# Designing a minibinder for a Vibrio antirestriction protein

The target is an antirestriction protein from Vibrio.

Target sequence: MITSSILGQDDRLRFFPSITKQYIFFEQAVYHFFEKMCEDYDGAYWEFVELDNGGKFLYPRGKDIWHLVNSTTQESHDLSAEAAGICVTLITLSYYAMNAWEQEDQIELNKLAILEQQLYQYAMQLSEADNIRNIIN

Starting binder: MNLNFTNKKAYEALLEIAKEIGEDDKPIRELIEAGASPAFVLQTAFQIMAKNFPGKEALFKRFRELVFGE

Modelled complex:
């Protein structure tokens, strides 16, 4: 069983740099993807989370339930804050893995792929696993 | 960054490119159906196509056209 820990204030500055060398853009991409997927999103305080398998994600505080829509499939689900955050983190990791592949940056691609797999394994433990799988398609 | 990105668009683009170059898309389809992570699907698909696609720049261009409509 993979377990999660919310980062304390002193550790937050290293969170995005530990994910990608493009960390400033990665953070903004998370918020932009979430804004697109969630019509009601009007900003939030985000908790940063590390998994004991090395995976990482962030999720928005402020609501217990977030309604997300996949813009291609039109699938929609009401998700917990944790699941909604996992969805947008997985999508953003996929986008940056695609970008790393295009740039022929094999080291970056491998790192992002490992992080995505680590988070995906955690997501598949959750009761919301099927909804997560549908939203991130 | 292009907010029109979804993994479904990326998968459809990879399968279409495999078809265009005559590559067997079964390994890619099987990973998608098995629920493999999107980055793993992308890595595997591009490894397969790079073996048989002489111009990586053309491959990237075609992929972006299919995913983003560029």
């Amino acid at each position: 069983m993979i377990t999660s820990s919310i980062l304390g204030q002193d550790d937050r500055l290293r969170f995005f740099p530990s994910i990608t060398k493009q960390y400033i853009f990665f953070e903004q991409a998370v918020y932009h993807f979430f804004e697109k997927m969630c019509e009601d999103y009007d900003g939030a305080y985000w908790e940063f989370v590390e998994l004991d398998n090395g995976g990482k994600f962030l999720y928005p505080r402020g609501k217990d339930i977030w309604h997300l829509v996949n813009s291609t499939t039109q699938e929609s689900h009401d998700l917990s804050a944790e699941a909604a955050g996992i969805c947008v983190t997985l999508i953003t990791l996929s986008y940056y893995a695609m970008n790393a592949w295009e740039q022929e940056d094999q080291i970056e691609l491998n790192k992002l792929a490992i992080l995505e797999q680590q988070l995906y394994q955690y997501a598949m433990q959750l009761s919301e696993a099927d909804n997560i799988r549908n939203i991130i398609n | 960054m292009n907010l029109n990105f979804t993994n479904k668009k990326a998968y459809e683009a990879l399968l279409e490119i495999a078809k265009e170059i005559g590559e067997d898309d079964k390994p890619i389809r099987e990973l998608i159906e098995a629920g493999a992570s999107p980055a793993f699907v992308l890595q595997t698909a591009f490894q397969i196509m790079a073996k048989n696609f002489p111009g990586k720049e053309a491959l990237f261009k075609r992929f972006r056209e299919l995913v983003f409509g560029e």

All structures and binding outcomes here are predicted by a model, not measured.

1. What does Y11K do to the starting binder? Tyr11, in the first helix, only grazes the target's Asn137. The mutant outperforms in silico and becomes the parent sequence. Lys11 hydrogen-bonds to Asn137, probably because its flexible chain can place a donor where the rigid ring could not. Elsewhere, binder Lys56 gains a salt bridge to Glu104, while contacts with target Tyr120 are lost.

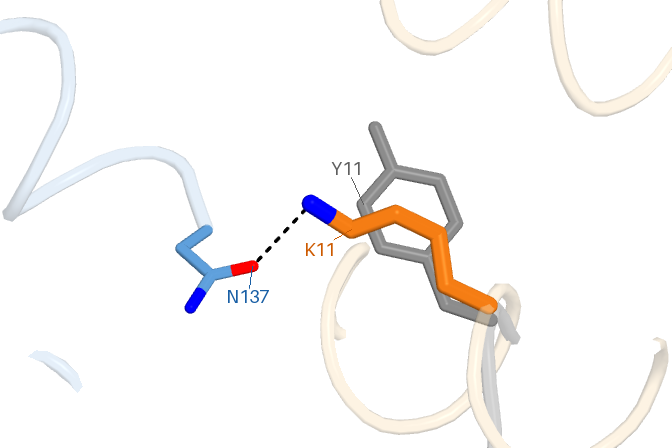
Y11K beside Asn137, with the old side chain in gray, the new one in orange and target residues in blue. In every panel, a dashed line is a polar contact in that particular model; the text goes by what most predictions agree on, which may be fewer bonds.

2. How do L3D, L42R and K56F fare together? Binder Leu3 rests on the target's His32 and Phe33, its backbone hydrogen-bonded to Lys36. Leu42 brushes target Ser94, and Lys56 pairs with target Glu104. The calculation strongly disfavors this mutant. It yields no reliable binding mode, so the cause cannot be traced to any one mutation.

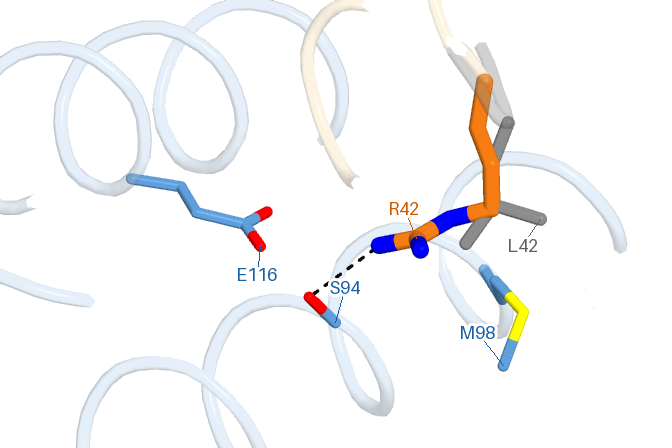
L42R with target Ser94, Met98 and Glu116.

3. What about P38K with L59F? Binder Pro38 lies against the target's Glu116, and Leu59 just reaches Trp101. The pair underperforms badly in silico. Lys38 meets Met98 instead, Phe59 leans on Trp101, and the binder shifts, pulling its Met1 off target Ala29, Phe33 and Tyr95. The larger side chains may not fit the original arrangement.

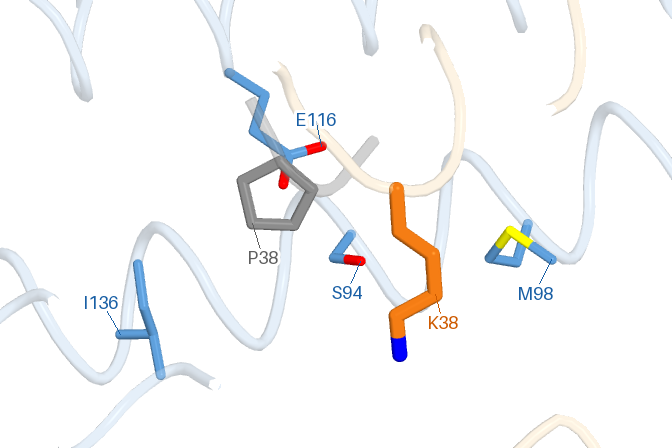
P38K with target Ser94, Met98, Glu116 and Ile136.

4. What happens with just L3D and K56F? In the parent sequence, Leu3 covers target His32 and Phe33, while Lys56 bridges to target Glu104. The mutant is heavily disfavored by the calculation. Asp3 hydrogen-bonds to His32 and forms a salt bridge with Lys36, and Phe56 contacts Trp101 and Glu104. But both Asp3 and binder Phe5 are off Phe33, suggesting that the new polar bonds do not repay the lost hydrophobic packing.

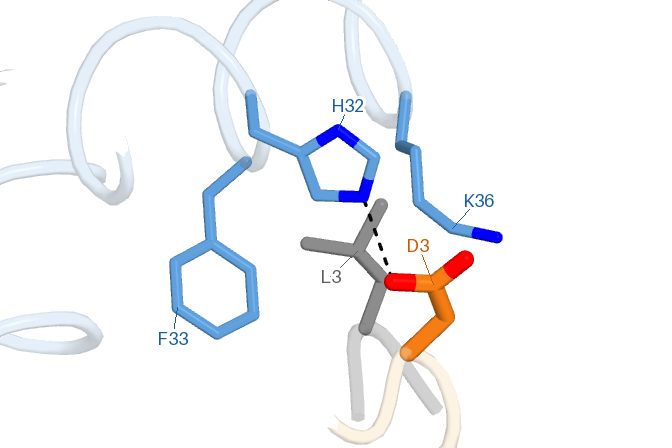
L3D with target His32, Phe33 and Lys36.

5. How does the binder respond to L3F and Q47E? Its Leu3 sits on the target's His32 and Phe33, and Gln47 skims Gln106. This mutant falls far below the parent sequence in silico. Glu47 remains peripheral. Phe3 spreads across target Ala29, His32, Phe33 and Lys36, while binder Met1 loses Ala29 and Phe33, so the ring may be displacing a useful neighbor.

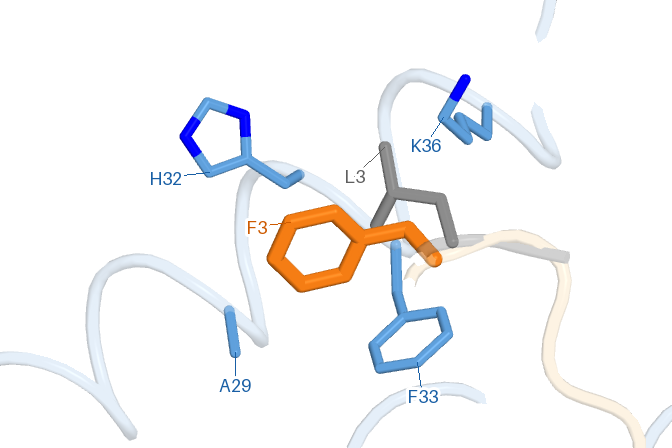
L3F with target Ala29, His32, Phe33 and Lys36.

6. What comes of L3I plus A39Y? The first reshapes the side chain on target His32 and Phe33. The second replaces an alanine that touches target Ala113 and hydrogen-bonds to Glu116 through its backbone. The calculation strongly disfavors the pair and cannot place the binder with confidence. Tyrosine may be too bulky here, though isoleucine's branching could also matter.

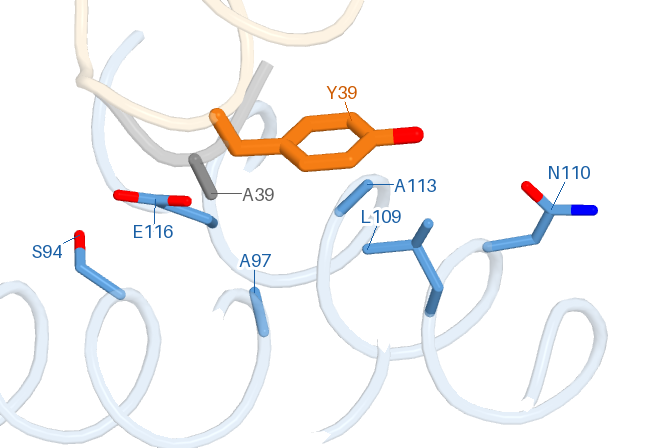
A39Y with nearby target residues, including Ala113 and Glu116.

7. Where do P38Y, Q43V and A50F lead? All are in the binder's third helix: Pro38 touches target Glu116, Gln43 touches target Leu109, and Ala50 has no lasting contact. The mutant underperforms by a wide margin in silico. Tyr38 meets Ser94, Val43 stays on Leu109, and Phe50 finds no steady partner. The binder's N-terminal loop loses hydrogen bonds to Lys36 and Thr72, hinting that the disturbance spreads across the interface.

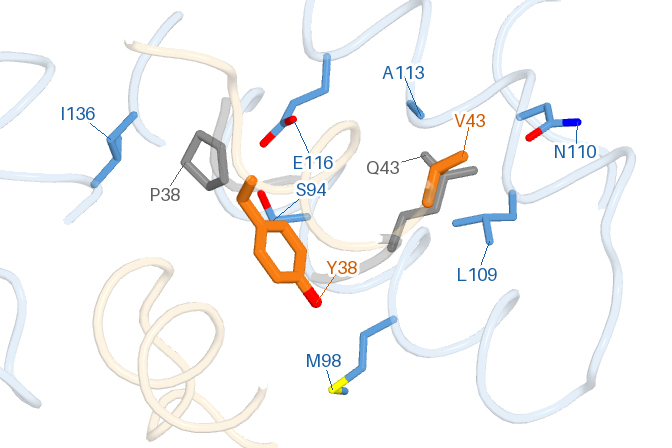
P38Y and Q43V with target residues including Ser94, Leu109 and Glu116.

8. What does L14Y do alone? Leu14, in the binder's first helix, makes no consistent contact with the target. The mutation is sharply disfavored by the calculation, with no dependable complex. Interface contacts do not explain this result.

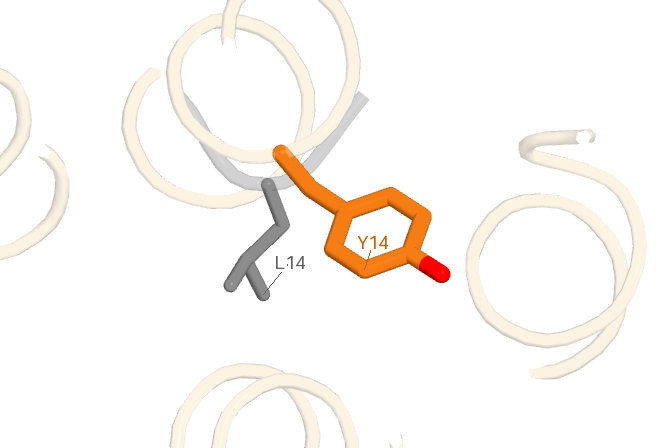
L14Y overlaid on the parent's pose, with no target residue near enough to draw.

9. How about L42R and K56F with F60K? Binder Leu42 grazes the target's Ser94, Lys56 pairs with Glu104, and Phe60 lies on Trp101 and Glu102. The mutant outperforms in silico, and all three mutations enter the parent sequence. Arg42 rests on Met98 and forms a salt bridge with Glu116. Lys60 touches Glu102 and takes over the bridge to Glu104, with Phe56 alongside. Positive charges plausibly suit these glutamates, though no mutation is isolated. The result also casts suspicion on L3D in mutants 2 and 4.

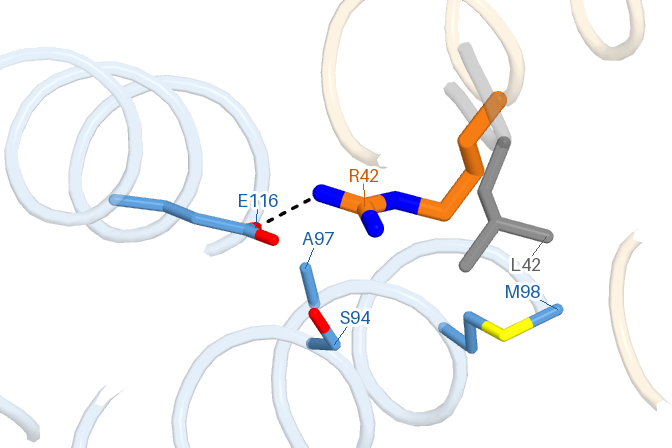
L42R with target Ser94, Ala97, Met98 and Glu116.

10. What follows from K9S and R42L? Binder Lys9 leans on the target's Thr72, while Arg42 engages Met98 and Glu116. The calculation strongly disfavors the mutant, leaving its placement uncertain. Restoring leucine removes the charge that paired with Glu116, a plausible cost, but shortening Lys9 may contribute.

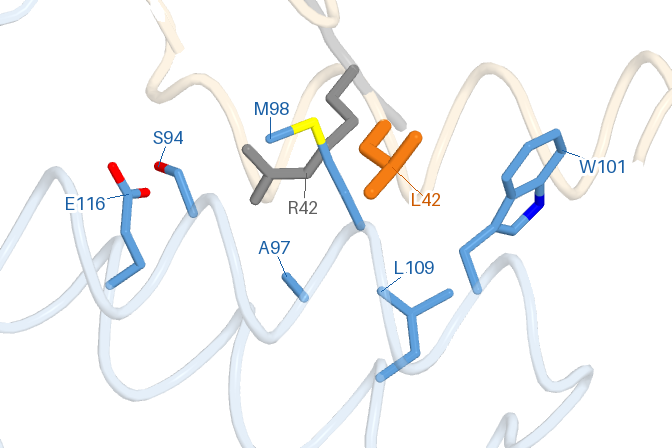
R42L with target residues including Met98 and Glu116.

11. How does L3D behave alongside R42S? Binder Leu3 still covers the target's His32 and Phe33, and Arg42 holds Met98 and Glu116. The pair underperforms severely in silico. Asp3 again bonds to His32 and Lys36 while leaving Phe33, and Ser42 hardly reaches Met98 and makes no salt bridge. Both shorter side chains probably give up more than they gain.

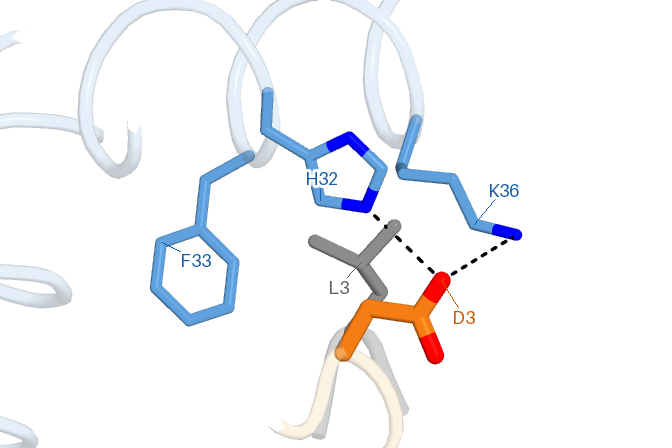
L3D with target His32, Phe33 and Lys36.

12. What is the effect of L3E, L14Y and F68E? Binder Leu3 contacts the target's His32 and Phe33, Leu14 now touches Met98, and Phe68 nestles among Tyr95, Met98, Asn99 and Glu102. The mutant is strongly disfavored by the calculation, and no credible complex emerges. Charges on largely hydrophobic surfaces are likely costly, and Glu68 could also repel Glu102.

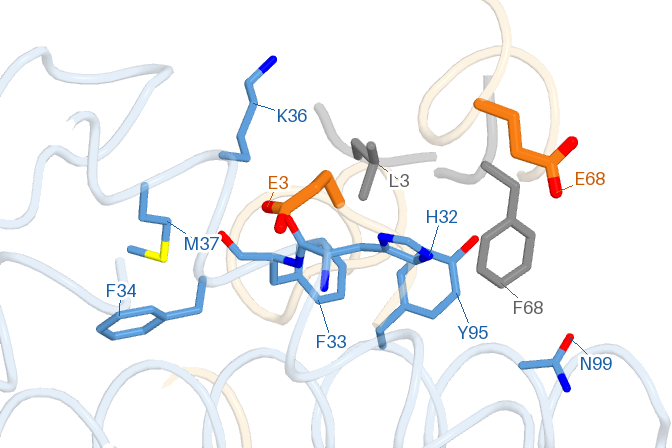
F68E and L3E overlaid on the parent's pose, with target residues including Phe33 and Tyr95.

13. And F68K by itself? This replaces the ring in the binder's last helix that contacts target Tyr95, Met98, Asn99 and Glu102. It underperforms drastically in silico, again without a trustworthy binding mode. Although lysine could complement Glu102, neither charge tried here is tolerated, suggesting that the site needs hydrophobic packing.

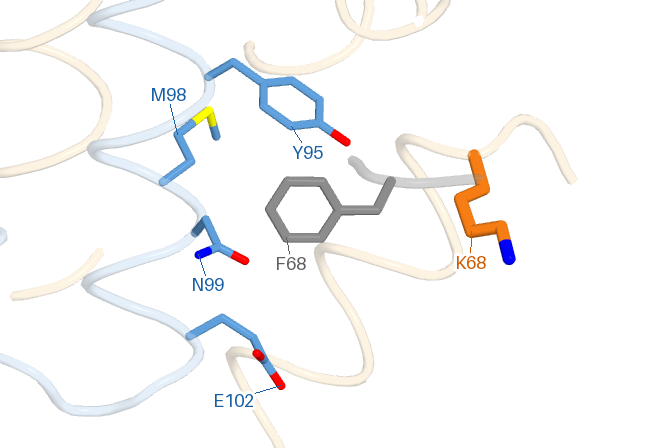
F68K overlaid on the parent's pose, with target Tyr95, Met98, Asn99 and Glu102.

14. What happens when T6S accompanies L14Y? Binder Thr6 touches and hydrogen-bonds to the target's Thr72, and Leu14 contacts Met98. The calculation favors this mutant, making it the parent sequence. Ser6 still touches Thr72 but loses the bond, and Tyr14 has no steady target contact. Elsewhere, binder Gly35 regains its backbone bond to Tyr120, and Pro38 settles on Tyr120 and Ile136. The benefit may be an indirect adjustment of fit. Given mutants 8 and 12, the effect of L14Y appears to depend on the surrounding sequence.

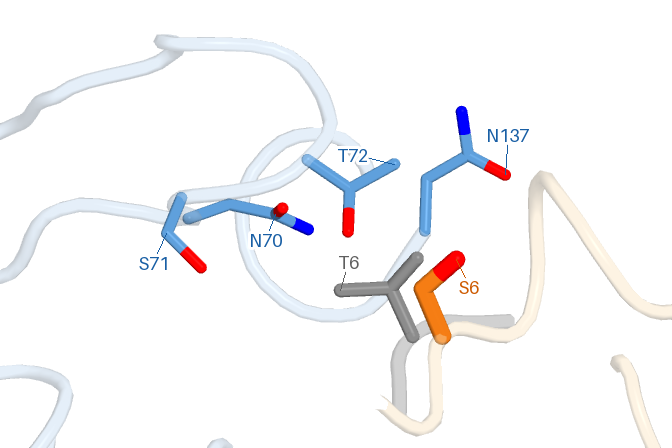
T6S with target Asn70, Ser71, Thr72 and Asn137.

15. What do F46W and R64M bring? Binder Phe46 sits on the target's Trp101 and Leu109, and Arg64 forms a salt bridge with Glu102. The mutant underperforms markedly in silico, with no confident placement. Tryptophan may crowd its site, and methionine cannot supply the charge; either could be responsible.

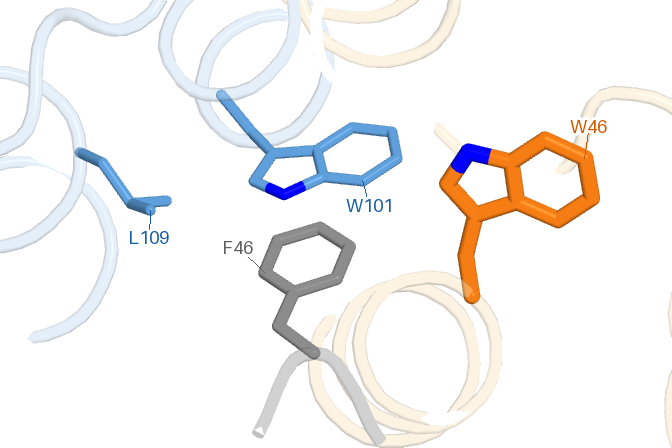
F46W overlaid on the parent's pose, with target Trp101 and Leu109.

16. How do F63V and R64H compare with the parent sequence? Binder Phe63 spans the target's Met98 and Trp101, next to Arg64's bridge to Glu102. The calculation heavily disfavors the pair. Val63 keeps only Trp101, and His64 offers Glu102 a hydrogen bond in place of the salt bridge. Reduced hydrophobic coverage and lost charge pairing probably both count.

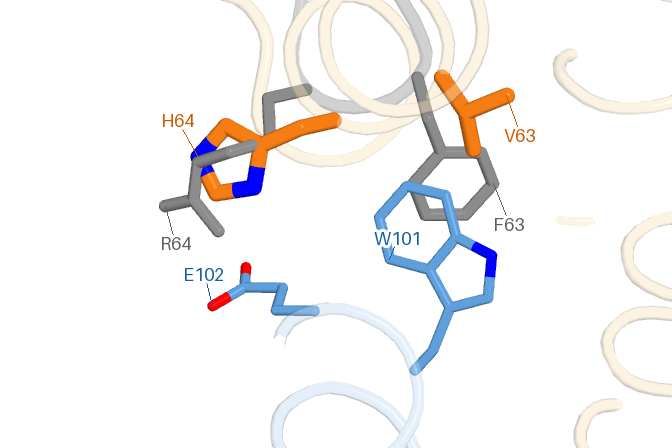
F63V and R64H with target Trp101 and Glu102, the parent binder overlaid on the mutant's pose.

The best design overall is mutant 14, carrying T6S, Y11K, L14Y, L42R, K56F and F60K. It far outperforms the starting binder in silico, and its interface is predicted with confidence.

Final binder: MNLNFSNKKAKEAYLEIAKEIGEDDKPIRELIEAGASPAFVRQTAFQIMAKNFPGFEALKKRFRELVFGE

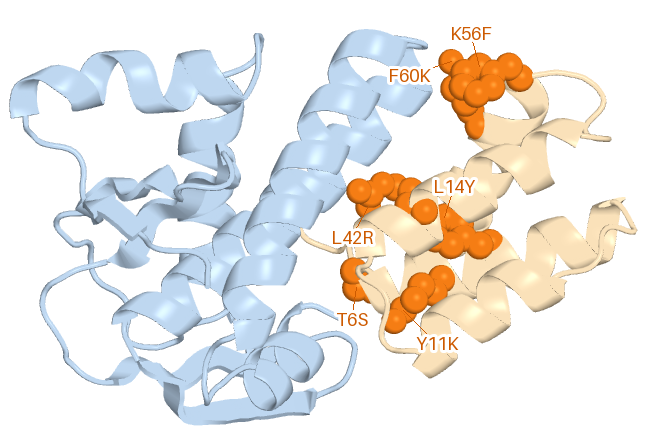
The final complex, with the target in pale blue, the binder in pale orange and the side chains that differ from the start as orange spheres.

So what does this target want? The predictions favor hydrophobic side chains over its central helical surface. Binder Met1 and Leu3 cover target Phe33, Phe5 lies on Tyr95 and Met98, Phe46 and Phe63 meet Trp101, and Phe68 rests on Met98. The evidence is most direct for Phe68. Every mutant replacing Leu3 is also disfavored, though each carries other mutations.

Around that core, the predictions favor long, positively charged side chains: binder Lys11 at target Asn137, Arg42 at Glu116, and Lys60 and Arg64 near Glu102. They also favor keeping Pro38 and Ala39 compact, although that evidence comes from combined mutations. What they suggest avoiding is a charge at binder position 3 or 68, extra bulk at 38, 39 or 46, and any trade that gives up established hydrophobic packing for a new polar bond.